Researcher: Which surface of the target, an Amphi-Trp domain-containing protein from Nitrospinota, does this 70-residue minibinder cover?

The target sequence, possibly a single domain, is MSKQSVSLKGEMEVGRVVTHLQEIIKGLKEGTICIQQGTDLVTLKPSNNLEFELEASLKGNKEKLCIELGWKQEVEKEEPDQDFKITCTEPDAIEEPVVAE

The starting binder is NNASSASNLSESALEFLRFLAQALYDLAMRYIESGEDTSPLMIRNAATSKALVEELERDIAEARRRRMMQ

The predicted pose of the binder on its target:
């Protein structure tokens, strides 16, 4: 099953929020962020050029900080094939099925 | 040589990550120094964020050196 998104919502202590943000920074630095919720997994591959938005607001007795990161992944084709081959024989046919006869 | 270009984040991306890591360090230290949270978790958070800042500062310096050598 291909999952297109996962999310985490809720209240938690600041220390746990900091832990999550540290893992995001590490993943950005290493080029892979894996986020799992139950059996759902999203793997992100940040590019070298990040789109960044930040909004801070005060509304009554609430304060809010929103940070949004995005990037575009050029379609990273595997080269059409790393061992690109054009053949007249079926690939897995080299292991011929046992003759049914 | 696409391997060398694919192996490094851009300087601007690294500077952004350093900015975030520094902000996390400052936040953790604010809680610790004020006494609002001196738990082992918050102390570890400060140490981890500081280590991230230092790693990123080295990465930025390396990226700048490589750009200047081209």
């Amino acid at each position: 099953m291909s999952k297109q998104s996962v999310s985490l919502k809720g209240e938690m202590e600041v220390g746990r929020v900091v832990t999550h943000l540290q893992e995001i920074i590490k993943g950005l630095k290493e080029g892979t962020i894996c986020i799992q919720q139950g059996t759902d997994l999203v793997t992100l591959k940040p590019s070298n050029n990040l789109e960044f938005e930040l909004e801070a607001s005060l509304k009554g007795n609430k304060e809010k900080l929103c940070i949004e990161l995005g990037w575009k992944q050029e379609v990273e084709k595997e080269e059409p094939d790393q061992d690109f081959k054009i053949t007249c024989t079926e690939p897995d046919a080299i292991e011929e099925p046992v003759v049914a006869e | 040589n696409n391997a060398s270009s694919a192996s490094n984040l851009s300087e601007s991306a690294l500077e952004f990550l350093r900015f975030l890591a520094q902000a996390l360090y400052d936040l953790a230290m604010r809680y610790i120094e004020s006494g609002e949270d001196t738990s082992p978790l918050m102390i570890r958070n400060a140490a981890t964020s500081k280590a991230l800042v230092e790693e990123l500062e080295r990465d930025i310096a390396e990226a700048r050196r490589r750009r200047m050598m081209q």

Modeller: Mainly the target helix from Val14 to Lys29, along with Asn48 in a loop and Phe52 on a strand. Both binder helices and the loop leading into the first make contact. All the structures are predictions, and every effect on binding is judged from them, with nothing measured. Each variant is compared with the template, the best design so far.

Researcher: What does Ser10→Arg + Leu56→Asn do to the starting binder?

Modeller: Predicted binding is weaker. In the template, binder Ser10 grazes target Asn48 from the loop, and Leu56 on the second helix rests against target Lys29. The variant has no reliable placement, so its contacts are unknown. Asparagine may cover the lysine's hydrocarbon stem poorly, or arginine may crowd the loop.

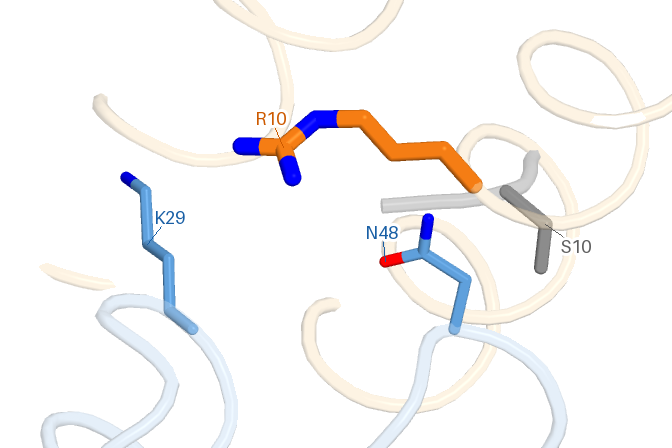
Ser10→Arg near target Lys29 and Asn48, with the old side chain gray, the new one orange and target residues blue. In every panel, a dashed line is a polar contact in that particular model; only those that persist from model to model count as bonds in the text.

Researcher: And Ala3→Ser + Leu41→Gln?

Modeller: Predicted binding is essentially unchanged, so the template stays. Binder position 3, in the loop, makes no lasting contact either way. On the second helix, Gln41 lies against target Gly15 as leucine does, and binder Leu27 picks up target Val14. Position 41 apparently accepts a polar side chain of similar reach.

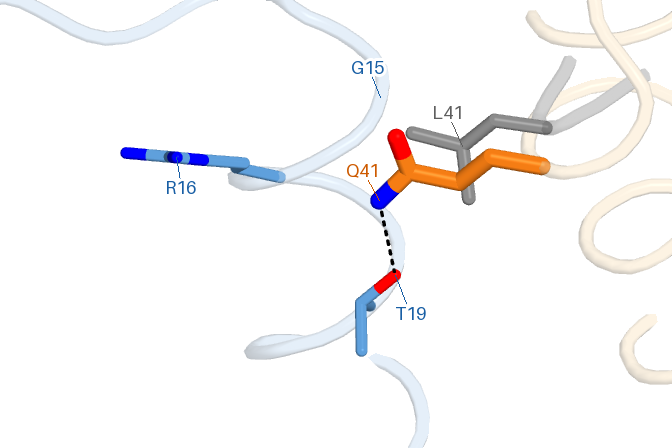
Leu41→Gln beside target Gly15, Arg16 and Thr19.

Researcher: How about Leu20→Val + Ala21→Gln, in the first helix?

Modeller: The calculation disfavors it. Binder Leu20 normally meets target Ile25, which Ala21 only brushes, but the variant's position is too uncertain to show contacts. Valine is shorter and less suited to helices, while glutamine brings polar bulk near a hydrophobic residue. Either could be responsible.

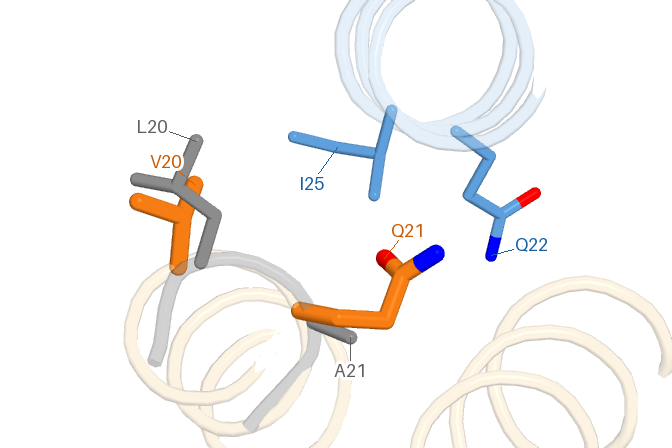
Leu20→Val + Ala21→Gln with target Gln22 and Ile25.

Researcher: What comes of Asn45→Gln + Leu52→Ser, in the second helix?

Modeller: Weaker predicted binding, with no dependable arrangement of the complex. Binder Asn45 hydrogen-bonds to the target's Gly15 backbone and to Thr19, touches Val18, and bonds through its own backbone to Gln22. Glutamine's extra carbon could misplace the amide. Serine would also give up much of the surface that Leu52 lays against target Gln22 and Lys26.

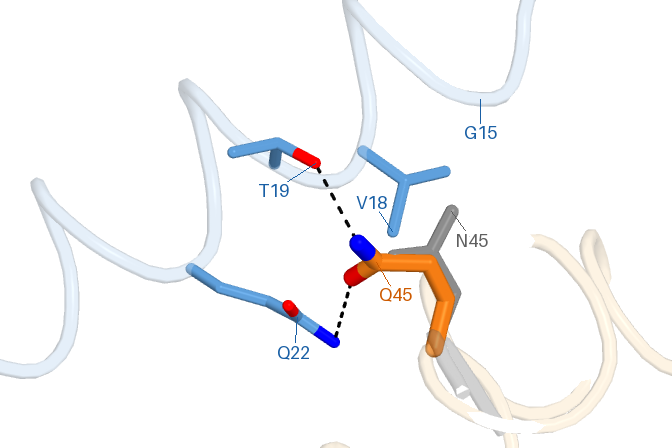
Asn45→Gln among target Gly15, Val18, Thr19 and Gln22.

Researcher: What about Leu20→Glu + Asn45→Asp?

Modeller: This pair is disfavored by the calculation, and the binder finds no clear seat. Aspartate has asparagine's shape but cannot donate a hydrogen bond to a backbone carbonyl, the likely partner at target Gly15. Glutamate would put a charge by target Ile25. Both costs are plausible, and the pair cannot separate them.

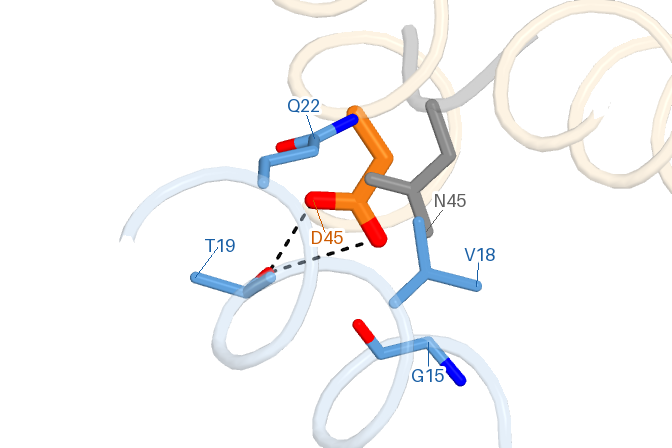
Asn45→Asp with target Gly15, Val18, Thr19 and Gln22.

Researcher: How does Leu17→Tyr + Thr48→His fare?

Modeller: Binding is predicted to weaken. Binder Leu17, on the first helix, fits against target Leu28 and Lys29, and binder Thr48, on the second, against target Gln22. Rigid rings may not fit where these smaller side chains sit, though the prediction is too unsure to show a clash.

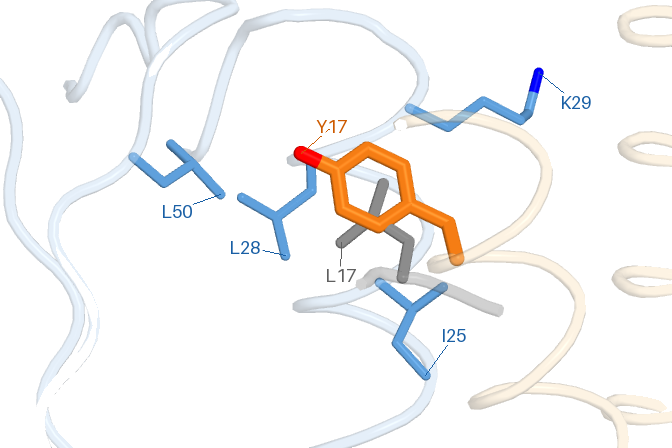
Leu17→Tyr near target Ile25, Leu28, Lys29 and Leu50.

Researcher: And Phe16→Trp + Ser49→Asn?

Modeller: The calculation disfavors these edits and gives no trustworthy complex. Binder Phe16 reaches from the first helix to target Phe52, and binder Ser49 hydrogen-bonds from the second to target Gln22. Each replacement keeps the general chemistry but adds size, which may spoil a close fit.

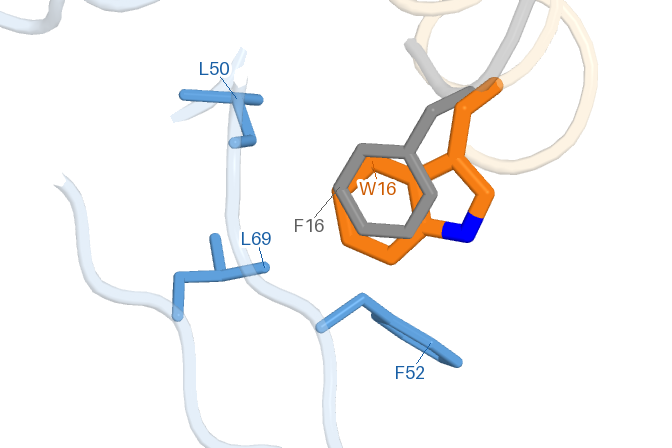
Phe16→Trp with target Leu50, Phe52 and Leu69.

Researcher: What happens with Leu52→Asp + Leu56→Asp?

Modeller: Predicted binding is weaker, and the placement is uncertain. These binder leucines lie against target Gln22, Lys26 and Lys29. Acids might seem natural partners for lysines, but much of a lysine side chain is hydrocarbon. Leucine probably suits that stem better than aspartate, which is also a poor helix former.

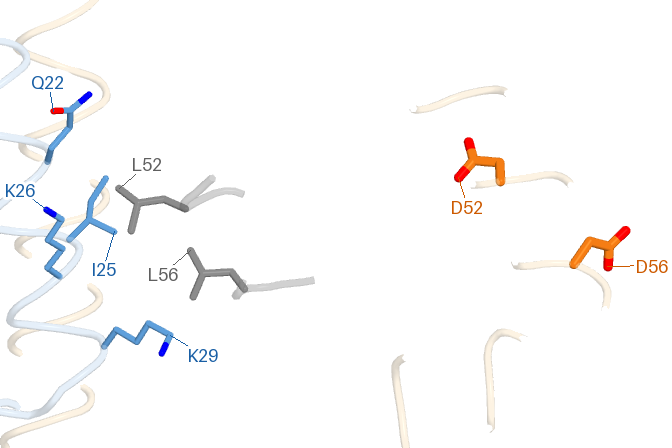
Leu52→Asp + Leu56→Asp, with the variant laid onto the earlier design's pose, beside target Gln22, Ile25, Lys26 and Lys29.

Researcher: What of Arg44→Tyr + Asn45→Tyr?

Modeller: It is disfavored by the calculation, with no settled binding position. Binder Arg44, on the second helix, has no regular target contact to lose. That casts suspicion on position 45, where a large ring replaces the compact amide serving target Gly15 and Thr19, although Tyr44 could also interfere.

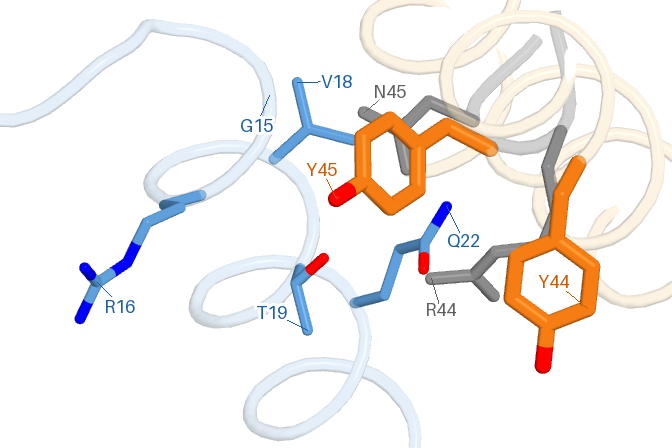
Arg44→Tyr + Asn45→Tyr facing target Gly15, Arg16, Val18, Thr19 and Gln22.

Researcher: And Leu17→Asp + Leu41→Asp?

Modeller: Predicted binding comes out weaker, and the new contacts cannot be read reliably. Binder Asp17 would place a charge against hydrophobic target Leu28, despite having Lys29 nearby. Binder Asp41 may cover target Gly15 less well than the longer leucine or glutamine.

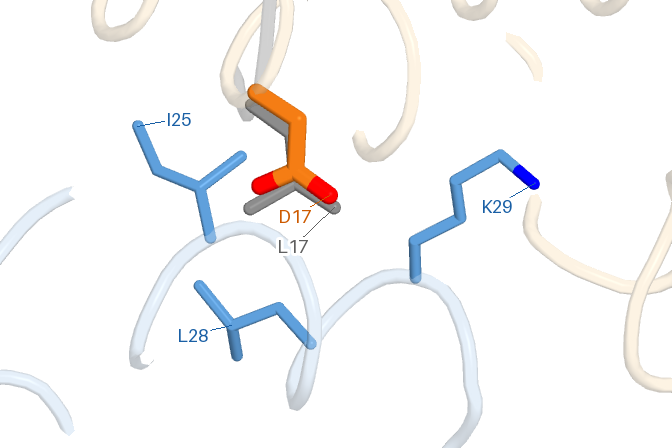
Leu17→Asp near target Ile25, Leu28 and Lys29.

Researcher: How about Leu24→Trp + Arg44→Trp?

Modeller: The calculation disfavors the pair. Binder Leu24, on the first helix, nestles among target Leu21, Gln22 and Ile25 at the center of the site, while Arg44 makes no lasting contact. Tryptophan could be too big for that central spot, but without a credible model of the complex this is only an inference.

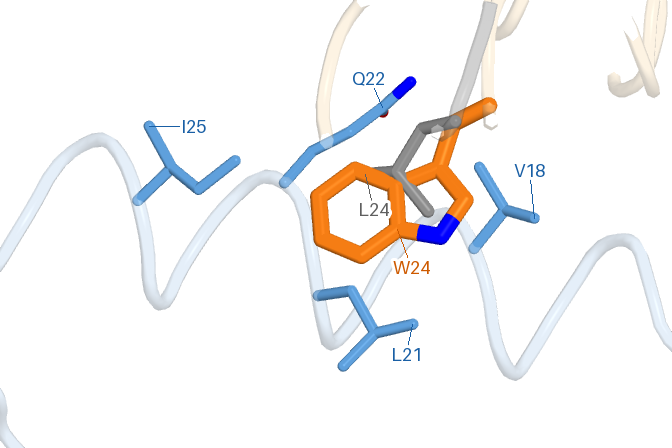
Leu24→Trp among target Val18, Leu21, Gln22 and Ile25.

Researcher: What does Leu41→Ala + Asp59→Lys give?

Modeller: Weaker predicted binding, again without a well-defined complex. Binder Asp59, on the second helix, forms a salt bridge with target Lys29, and lysine would turn that attraction into repulsion. Alanine at 41 may also be too short to reach target Gly15, which has no side chain to close the gap.

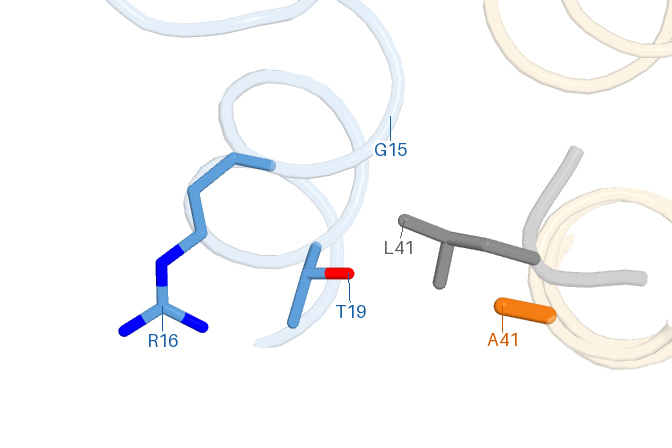
Leu41→Ala beside target Gly15, Arg16 and Thr19.

Researcher: And Ala13→Ser + Asp26→Arg, in the first helix?

Modeller: Predicted binding is much stronger, and this becomes the template. Binder Ala13 has no steady contact, whereas Ser13 touches target Leu50 and hydrogen-bonds to its backbone. Binder Leu9 also reaches Leu50, and binder Ser10 now bonds backbone to backbone with target Asn48 and hydrogen-bonds to Asn49. Binder Leu20 loses target Ile25.

A small hydroxyl suits a loop with exposed backbone groups, so Ser13 plausibly anchors this end. Position 26 stays clear of the target before and after, but its charge reversal may contribute too.

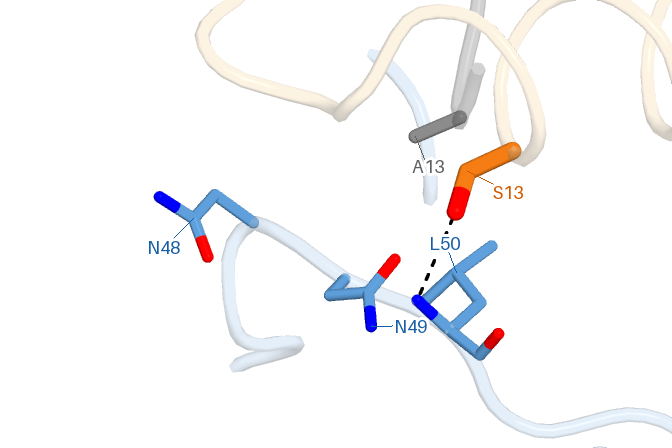
Ala13→Ser beside target Asn48, Asn49 and Leu50.

Researcher: What does Asn8→Lys + Glu57→Asp do on that template?

Modeller: It is favored by the calculation, and both edits carry forward. Binder Lys8, in the loop, only skims target Asn48, as Asn8 does in the template. Position 57, on the second helix, has no stable contact with either acid. The contacts do not explain the gain.

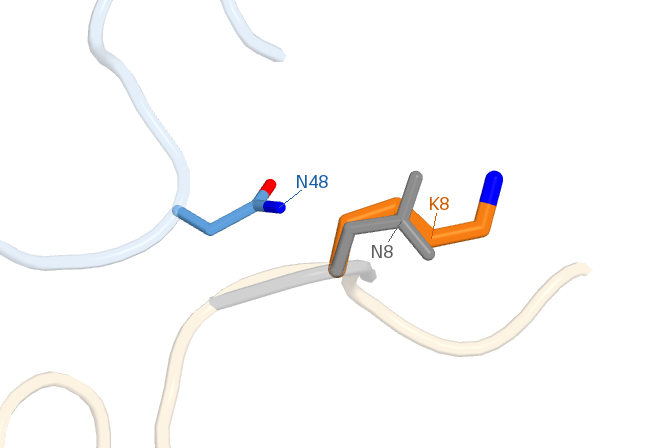
Asn8→Lys next to target Asn48.

Researcher: And Ser10→Ala + Ser13→Ile?

Modeller: Predicted binding is much weaker. Binder Ala10 loses the serine's hydrogen bonds to target Asn48 and Asn49. Binder Ile13 rests on target Asn48 and gives up Leu50, including the backbone bond. Binder Leu9 comes off target Asn48 and binder Phe16 off target Leu69, while binder Leu17 and Met42 gain target Ile25 and Val14, respectively. The new hydrophobic contacts apparently cannot replace the bonds to the loop, though neither serine is tested alone.

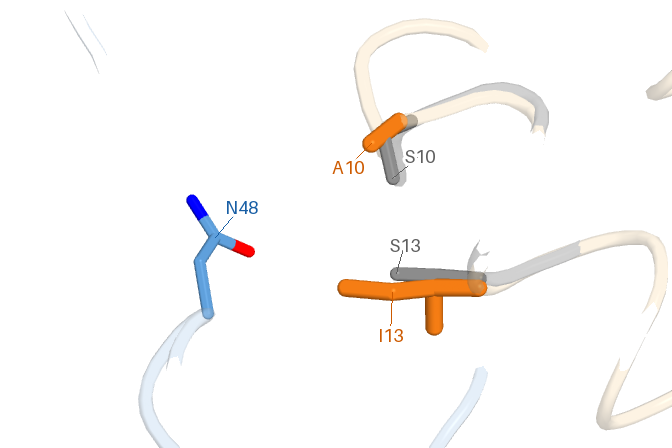
Ser10→Ala + Ser13→Ile near target Asn48, with the old binder laid onto the new pose.

Researcher: How does Ala6→Pro + Glu15→Arg fare?

Modeller: The calculation favors it, making it the new template. Neither binder position, 6 in the loop or 15 in the first helix, holds a target contact before or after. Farther away, binder Glu55 comes to lie against target Lys29. Proline might stiffen the loop, but the contacts offer no direct explanation.

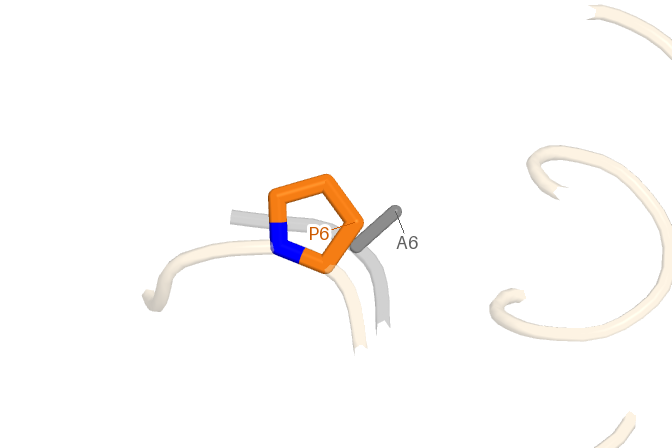
Ala6→Pro, with no target residue close enough to be drawn.

Researcher: What about Asn45→Tyr + Thr48→Asp?

Modeller: It is strongly disfavored by the calculation, so the template stays. Binder Tyr45 touches target Gly15 and Val18 and keeps the backbone bond to Gln22, but the hydrogen bonds to Gly15 and Thr19 disappear. Binder Asp48 hardly reaches Gln22, which threonine sits against. Binder Leu41 loses target Gly15, and binder Leu20 and Leu27 gain target Ile25 and Val14, respectively. The lost amide bonds are a likely cost, consistent with the other edits at 45, although each comes with a second change.

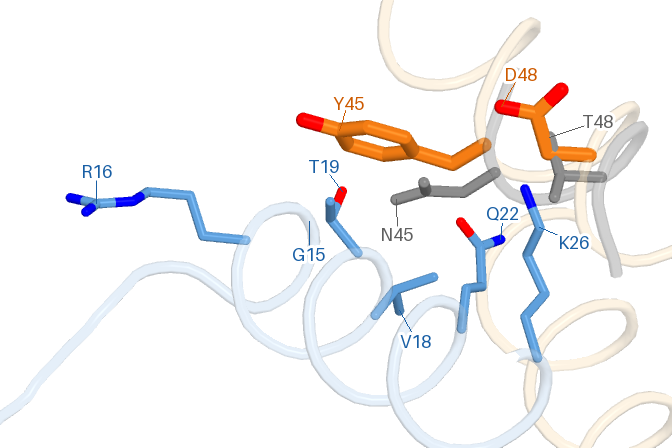
Asn45→Tyr + Thr48→Asp facing target Gly15, Arg16, Val18, Thr19, Gln22 and Lys26.

Researcher: Which design is best overall?

Modeller: The one carrying Ala6→Pro + Asn8→Lys + Ala13→Ser + Glu15→Arg + Asp26→Arg + Glu57→Asp. Its interface is modelled with confidence, and its predicted binding is much stronger than the starting binder's.

Its sequence is NNASSPSKLSESSLRFLRFLAQALYRLAMRYIESGEDTSPLMIRNAATSKALVEELDRDIAEARRRRMMQ

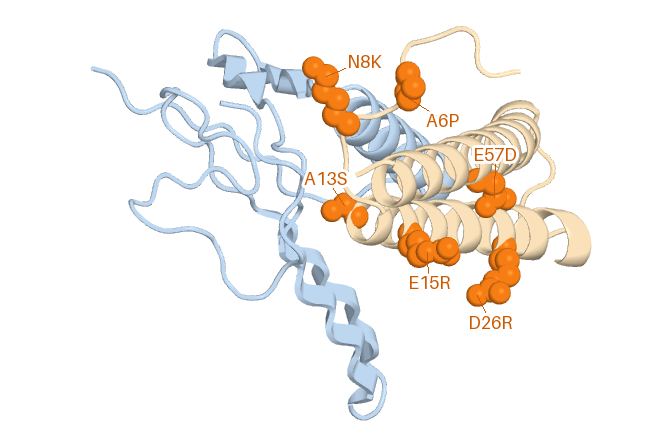
The final complex, with the target pale blue, the binder pale orange and side chains that differ from the start as orange spheres.

Researcher: So what does this target want from a binder?

Modeller: At the target's Asn48 to Leu50 loop, the predictions favor small hydrogen-bonding side chains, binder Ser10 and Ser13, with Leu9 alongside. They favor hydrophobic residues along the first helix: Phe16 against target Phe52 and Leu69, Leu17 against Leu28, Lys29 and Leu50, Leu24 against Val18, Leu21 and Gln22, and Tyr31 against Val14.

On the binder's second helix, they favor Asn45's short amide for target Gly15 and Thr19, with small Thr48 and Ser49 at target Gln22. Binder position 41 takes leucine or glutamine. Target Lys26 and Lys29 seem to want their stems covered by binder Leu52 and Leu56, while binder Glu55 and Asp59 form salt bridges with Lys29.

Since all the edits come in pairs, the warnings about single positions are inferences. The predictions argue against larger rings at binder positions 16, 17, 24 and 45, acids or small polar residues in place of the leucines at 17, 20, 52 and 56, a positive charge at 59, and removing the hydroxyls at 10 and 13.